The starting design was an 88-residue minibinder that lay with its second strand along a strand of the target, a CheX-like chemotaxis phosphatase domain protein from an unclassified Treponema. All the structures and binding effects described here were predicted by computer, and none was measured in a laboratory.

The starting binder: SDNQLLAKVKLDGKPFEFLFFLEREDIEKHIGETKTFEAGGYRITASLDENNVLTVDLSSVSGPKPTTLLERFALIRRIVSQFLALSR

The target: METYVRSTFISAAKLVLDEIGFRGLSVDEIPAADASIEIVAAVGIVGDLKGHFVMIFGKGVPERFVDALSIHLGMDGDDGDAIRYRKAAIGEIANQISGRAAALLGERKTDCMITPPTVIAGTGVETSLPESDDRNAFSVHGDFGELGCIIALKSAKTA

Folding the sequences together gives this model.
């Protein structure tokens, strides 16, 4: 994976979350800690790059993230199914970050489209995650704690 | 929301939920349907209710089981697409 791809997704994540109103964000260019995973969002990417952008929310992080998101956007939160609402909100954020990243990649003549996100929850999800290291992953820290991101992408010509 | 489908499935005896974002029209025309078909080496029985919840029962027919997140994701996406008769 070329180095500009991860930096583009880092920029997209920072831009989207800053536009929403998250403050004090910092990014570490390493995978998030190996913790119990509660929710994973995956966005498919096709075109010059093929694979997935994956966001990983550890135990307790979905609630804190979505609560903060609701406050920043002036929303009343869930409508009786808090868990389904959190999945939907997280899916939309993954979609916005991936869409921003695809636009930025297009400016560098890497043409990609995104697919609708899928949000996954269940016991033992962490054992199924794509391999990650300090070349294809980063973590974002904010008022919600920590969330992880994995760029599981390859050039379409090598796939 | 009516543009969301929640797939509930057991994989290796453990419950998983997959939330998909799809067109309202692609989901609503299948509400109340139960279908049986094969995908990814599994025999699938799936039922869609009025709350856009797809309950998926799997039985292994043959072949290797998906073990990674992306393999499981691809399997469930294929099941949903086949149930909704989406083009792929």

The binder's Glu17 and Leu19 paired backbone to backbone with the target's Ala121 and Val119. Side chains from that binder strand reached a target helix carrying Lys87 and Ala88, while the binder's second helix rested near the target's His52, Ile120 and Ser128. Each candidate was made from the working design, the best so far, and compared with it.

The first candidate had serine in place of Glu17, lysine in place of Leu19 and alanine in place of Leu70. Glu17 had formed a salt bridge with the target's Lys87, Leu19 had packed against its Lys87 and Ala88, and Leu70 against its His52. The candidate underperformed in silico, and the model could not place it reliably. Removing an acid and adding a positive charge near the target's Lys87 may have hurt, though no mutation could be blamed individually.

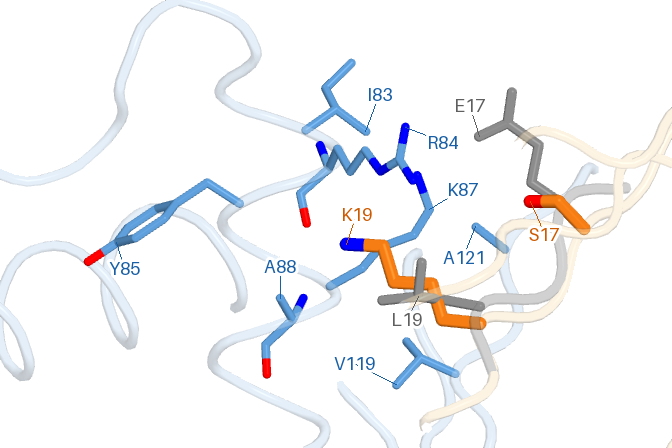
Lysine at 19 and serine at 17 are overlaid on the earlier pose near the target's Lys87 and Ala88, with old side chains gray, new ones orange and target residues blue. The close-ups each come from a single predicted structure, whose polar contacts are dashed; the text counts only contacts that most of the models share.

Next came phenylalanine in place of Leu6, methionine in place of Phe16 and serine in place of Asn52. Leu6 and Asn52 had only grazed the target's Arg84, while Phe16 had rested on its Gly122 and Val125. The combination was predicted to be tolerated, without a gain, and was not kept. Phe6 now packed against the target's Arg84 and Met16 against its Ile120 and Val125. The binder's Glu17 gained a salt bridge to that arginine, but its Asn51 lost a hydrogen bond there and its positively charged Lys8 came close, so the effects may have cancelled.

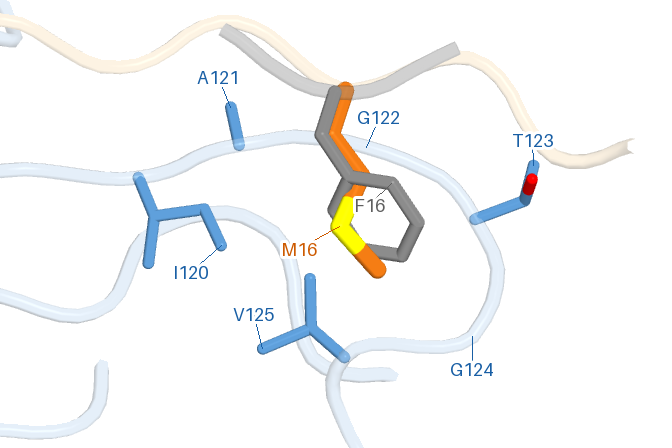
Methionine replaces Phe16 beside the target's Ile120 and Val125.

Another candidate tested glutamine in place of Phe16, the ring lying on the target's Gly122 and Val125. By the model, it was less likely to bind, and its placement was uncertain. A polar amide probably covered that small nonpolar patch poorly.

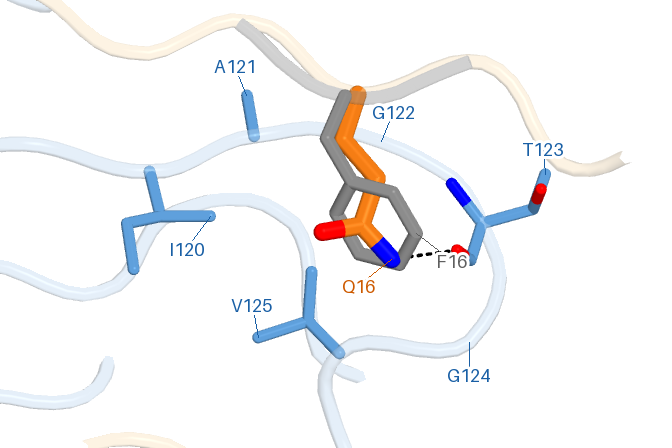
Glutamine replaces Phe16 near the target's Gly122 and Val125.

Then came tyrosine in place of Phe16, aspartate in place of Asn51 and isoleucine in place of Leu69. Phe16 had covered that same patch, Asn51's backbone had hydrogen bonded to the target's Arg84, and Leu69 had packed against its Ile120, Ser128 and Leu129. This candidate was predicted to bind more tightly and became the working design. Tyr16 added contact with the target's Ile120, while Ile69 reached its Pro130 and kept a backbone bond to its Ser128. Asp51 preserved the bond to the target's Arg84 and brought a complementary charge. Any of these could have helped.

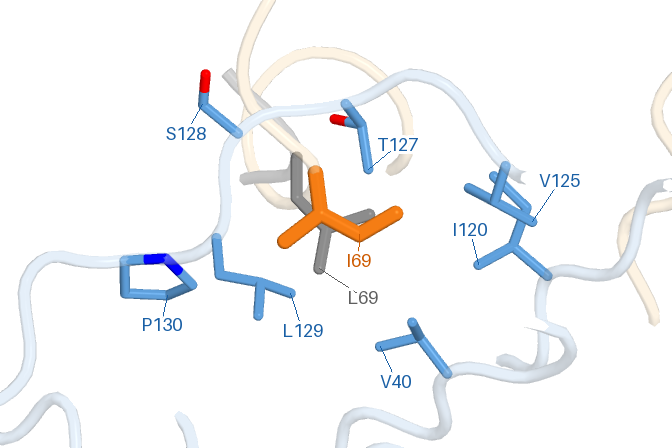
Isoleucine replaces Leu69 among the target's Ile120, Leu129 and Pro130.

On the binder's second helix, the next mutation put tyrosine in place of Arg77, which at this stage only brushed the target's Thr118. It was predicted to be damaging, and no dependable pose emerged. So light a contact did not explain the loss, although the arginine had hydrogen bonded to that threonine in the starting design.

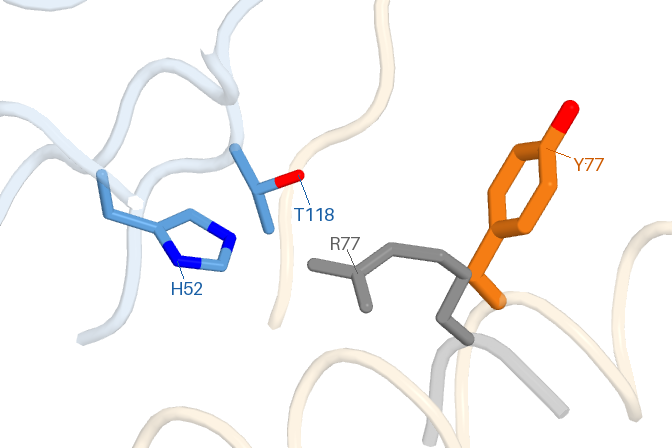
Tyrosine replaces Arg77 near the target's His52 and Thr118.

Histidine in place of Ile69 altered a residue nestled against the target's Ile120, Leu129 and Pro130. Predicted binding was far weaker, with no convincing placement. A flat, polar ring was probably a poor match for this largely aliphatic pocket.

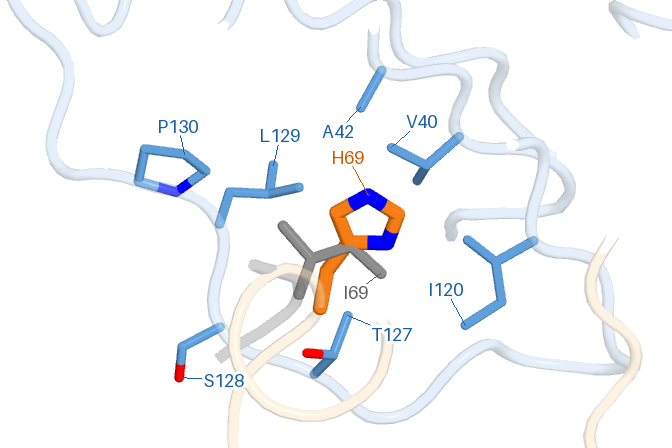
Histidine at 69 is overlaid on the earlier pose by the target's Ile120, Leu129 and Pro130.

Over on the binder's first strand, a candidate carried threonine in place of Gln4, which had scarcely reached the target's Arg84 and Ala88. It outperformed the working design by a wide margin in silico and took its place. Thr4 hydrogen bonded to the target's Arg84 through both backbone and side chain, and the binder's Leu19 now packed against that arginine too. Threonine suits strands, and its short side chain may have held a hydroxyl just where the arginine could use it.

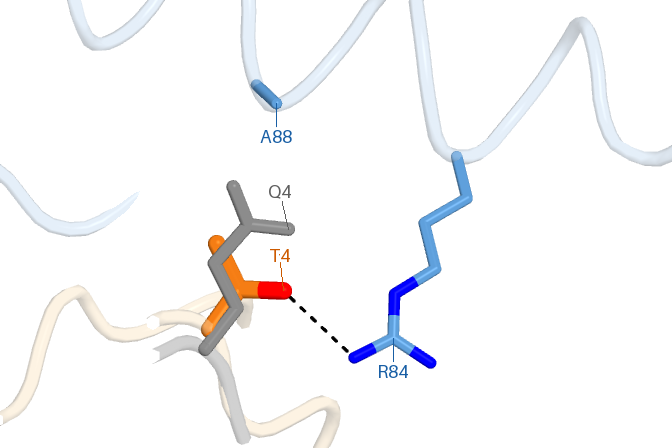
Threonine replaces Gln4 next to the target's Arg84 and Ala88.

The following candidate combined glutamine in place of Phe21, glutamate in place of Asn52 and tyrosine in place of Phe73. Phe21 had spread across the target's Ala88, Gly91, Glu92 and Pro117, Asn52 had grazed its Arg84, and Phe73 had leaned on its Ala42 and Thr118. The model found this one less likely to bind. Glu52 made a backbone hydrogen bond to the target's Arg84, and Tyr73 shifted from its Ala42 to its His52, but Gln21 retained only the proline contact. Uncovering the target helix was a plausible cost, though the mutations were not separated.

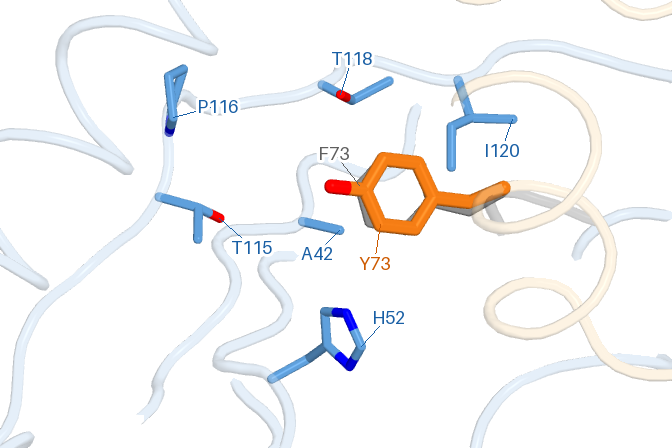
Tyrosine replaces Phe73 near the target's Ala42, His52 and Thr118.

Aspartate in place of Pro66 changed a binder loop residue with no consistent target contact. The prediction was essentially unchanged, and the working design stayed. The aspartate found no steady partner either, presumably because it lay outside the interface.

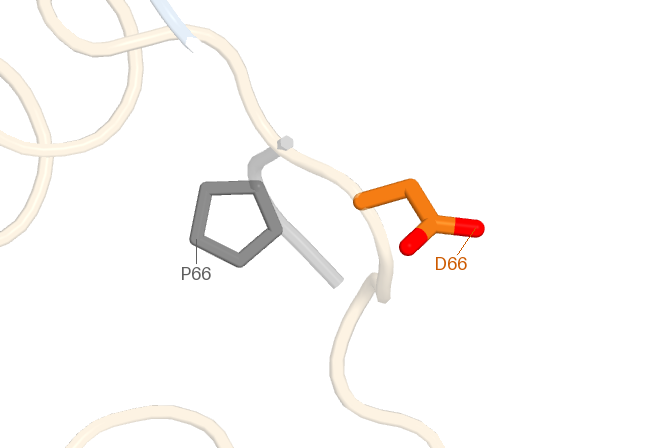
Aspartate replaces Pro66, with the old binder overlaid on the new pose and no target residue close enough to draw.

Back on the pairing strand, lysine in place of Phe20 replaced a ring packed against the target's Thr118. This was predicted to be severely damaging, and the model lost any clear pose. The ring may have both covered the threonine and steadied the binder's strand, jobs that a flexible, charged chain would do badly.

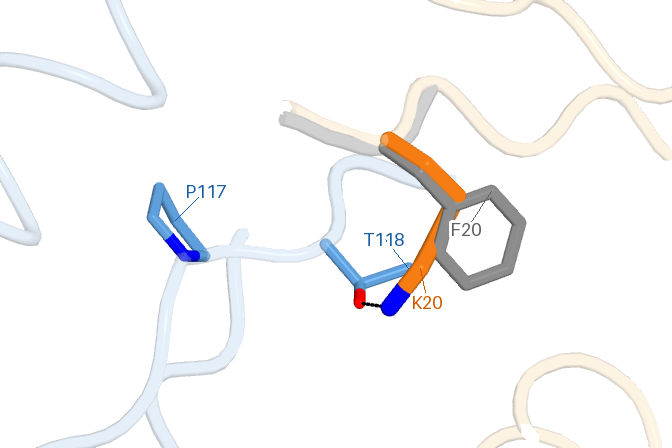
Lysine replaces Phe20 beside the target's Pro117 and Thr118.

Another combination brought lysine in place of Leu6, aspartate in place of Glu17 and tyrosine in place of Phe21. Leu6 had lightly touched the target's Arg84 and Lys87, Glu17 had bridged to that lysine, and Phe21 had covered the surface around its Gly91. The candidate was much less likely to bind, by the model, and could not be reliably positioned. Charge repulsion, an acid too short for the bridge or a crowded hydroxyl could each have contributed.

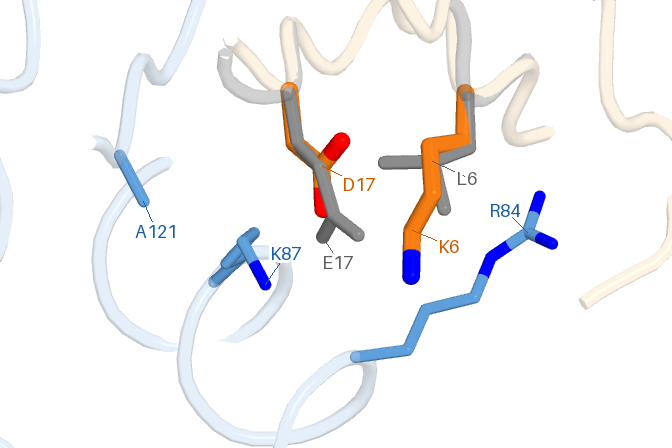
Aspartate at 17 and lysine at 6 are overlaid on the earlier pose near the target's Arg84 and Lys87.

A related candidate had methionine in place of Glu17, tyrosine in place of Phe21 and histidine in place of Thr68. It changed the same salt bridge and ring, plus a loop residue that skimmed the target's Ser128. It underperformed badly in silico, again without a trustworthy pose. Methionine cannot form a salt bridge, but Tyr21 was common to both candidates, so the cause remained open.

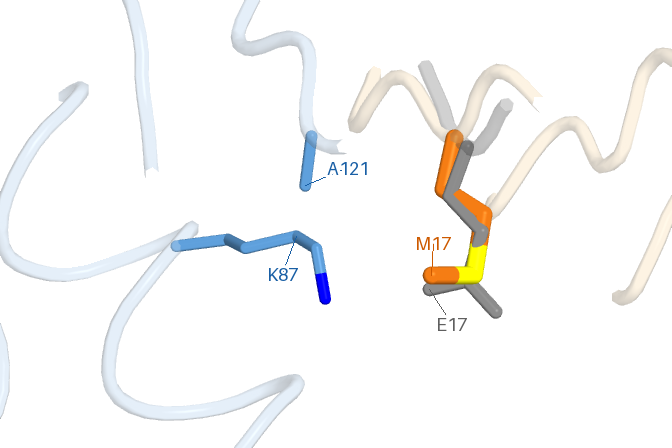
Methionine at 17 is overlaid on the earlier pose by the target's Lys87 and Ala121.

Then there was glutamate in place of Leu70, which had rested against the target's His52. The mutant was predicted to bind far more weakly, and no settled arrangement appeared. The likely reason was the cost of partly burying a charge where leucine had supplied nonpolar packing.

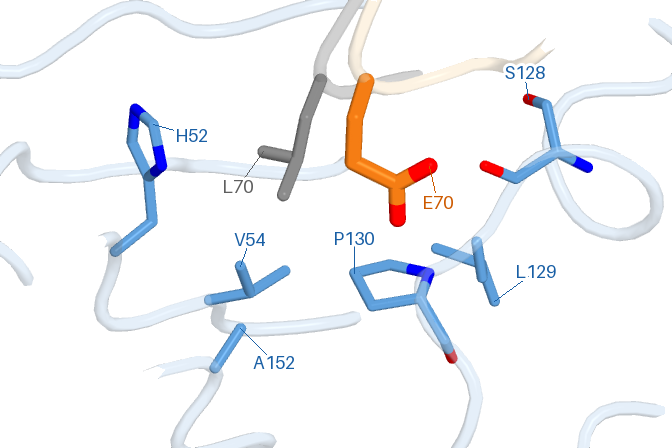
Glutamate at 70 is overlaid on the earlier pose near the target's His52 and Pro130.

Next door, threonine in place of Ile69 changed a residue that by now touched the target's Val40, Ile120, Val125, Ser128 and Leu129. Binding was predicted to be weaker. Thr69 still met the target's Ile120 and Leu129 and hydrogen bonded to the backbone of its Val125, but lost the other packing and the backbone pairing with its Ser128. A new polar bond apparently did not compensate for underfilling the pocket.

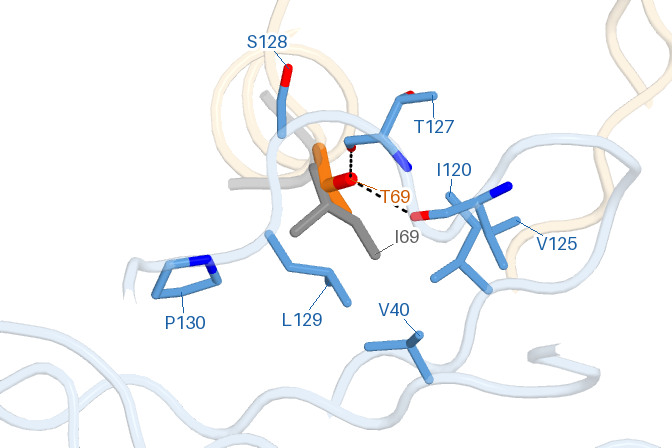
Threonine replaces Ile69 among the target's Val40, Ile120, Val125 and Leu129.

A further candidate used phenylalanine in place of Leu19, histidine in place of Phe20 and aspartate in place of Asn52. Leu19 had fitted against the target's Arg84, Lys87 and Ala88, Phe20 had covered its Thr118, and Asn52 had just reached its Arg84. The set was predicted to be highly damaging and gave no credible pose. Crowding at 19 was possible, as was a dislike of polarity at 20, which would agree with the earlier lysine result.

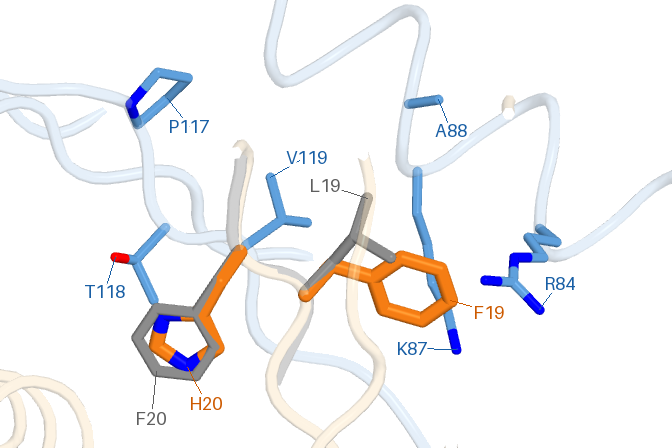
Phenylalanine replaces Leu19 and histidine replaces Phe20 near the target's Lys87, Ala88 and Thr118.

Alanine in place of Phe73 removed a ring that had packed against the target's Ala42 and Thr118. By the model, this candidate was much more likely to bind, and it became the working design. Ala73 only grazed the target's Thr118 and Ile120, and the binder's Tyr16 and Ile69 each gave up some packing, so these contacts did not explain the gain. Perhaps a bulky ring had kept the helix from settling, which would also fit the earlier tyrosine candidate.

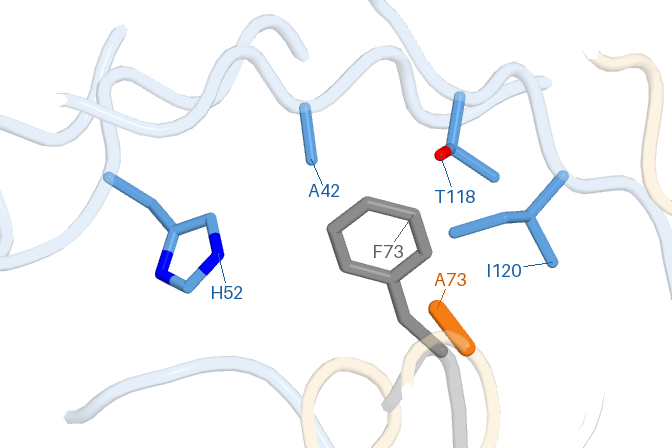
Alanine replaces Phe73 near the target's Ala42, Thr118 and Ile120.

That design was the best overall. It carried Thr4, Tyr16, Asp51, Ile69 and Ala73, had a confidently modelled interface, and was predicted to bind far more tightly than the start.

The final binder: SDNTLLAKVKLDGKPYEFLFFLEREDIEKHIGETKTFEAGGYRITASLDEDNVLTVDLSSVSGPKPTTILERAALIRRIVSQFLALSR

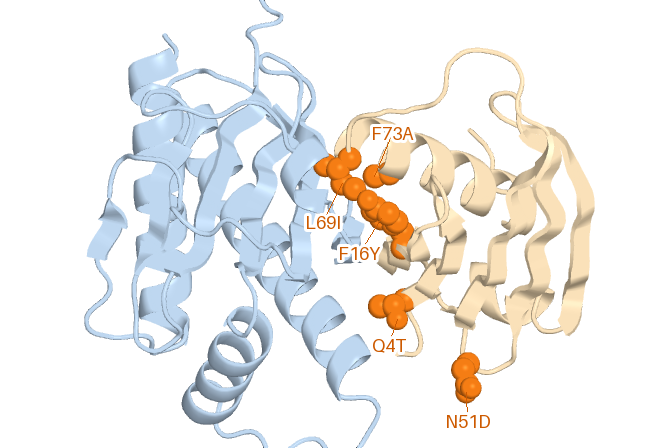
The final complex shows the target in pale blue and the binder in pale orange, with side chains that differ from the start as orange spheres.

So what did this target want? The predictions favored a binder strand paired with the target's Val119 and Ala121. Along that strand, they favored an aromatic or other nonpolar side chain at 16 over the target's Gly122 and Val125, and phenylalanine at 20 over its Thr118. Keeping the binder's Glu17, Leu19 and Phe21 against the target helix also looked prudent, though these were only changed in combinations. The target's Arg84 welcomed hydrogen bond partners, most clearly threonine at binder position 4.

On the binder's second helix, the predictions favored isoleucine or leucine at 69, leucine at 70, a small alanine at 73, and arginine at 77, which ended up hydrogen bonded to the target's Thr118 and the backbone of its Pro116 and Pro117. They argued against polar or charged side chains at binder positions 20, 69 and 70, glutamine at 16, bulk at 73 and, more tentatively, added positive charge facing the target's Arg84 and Lys87.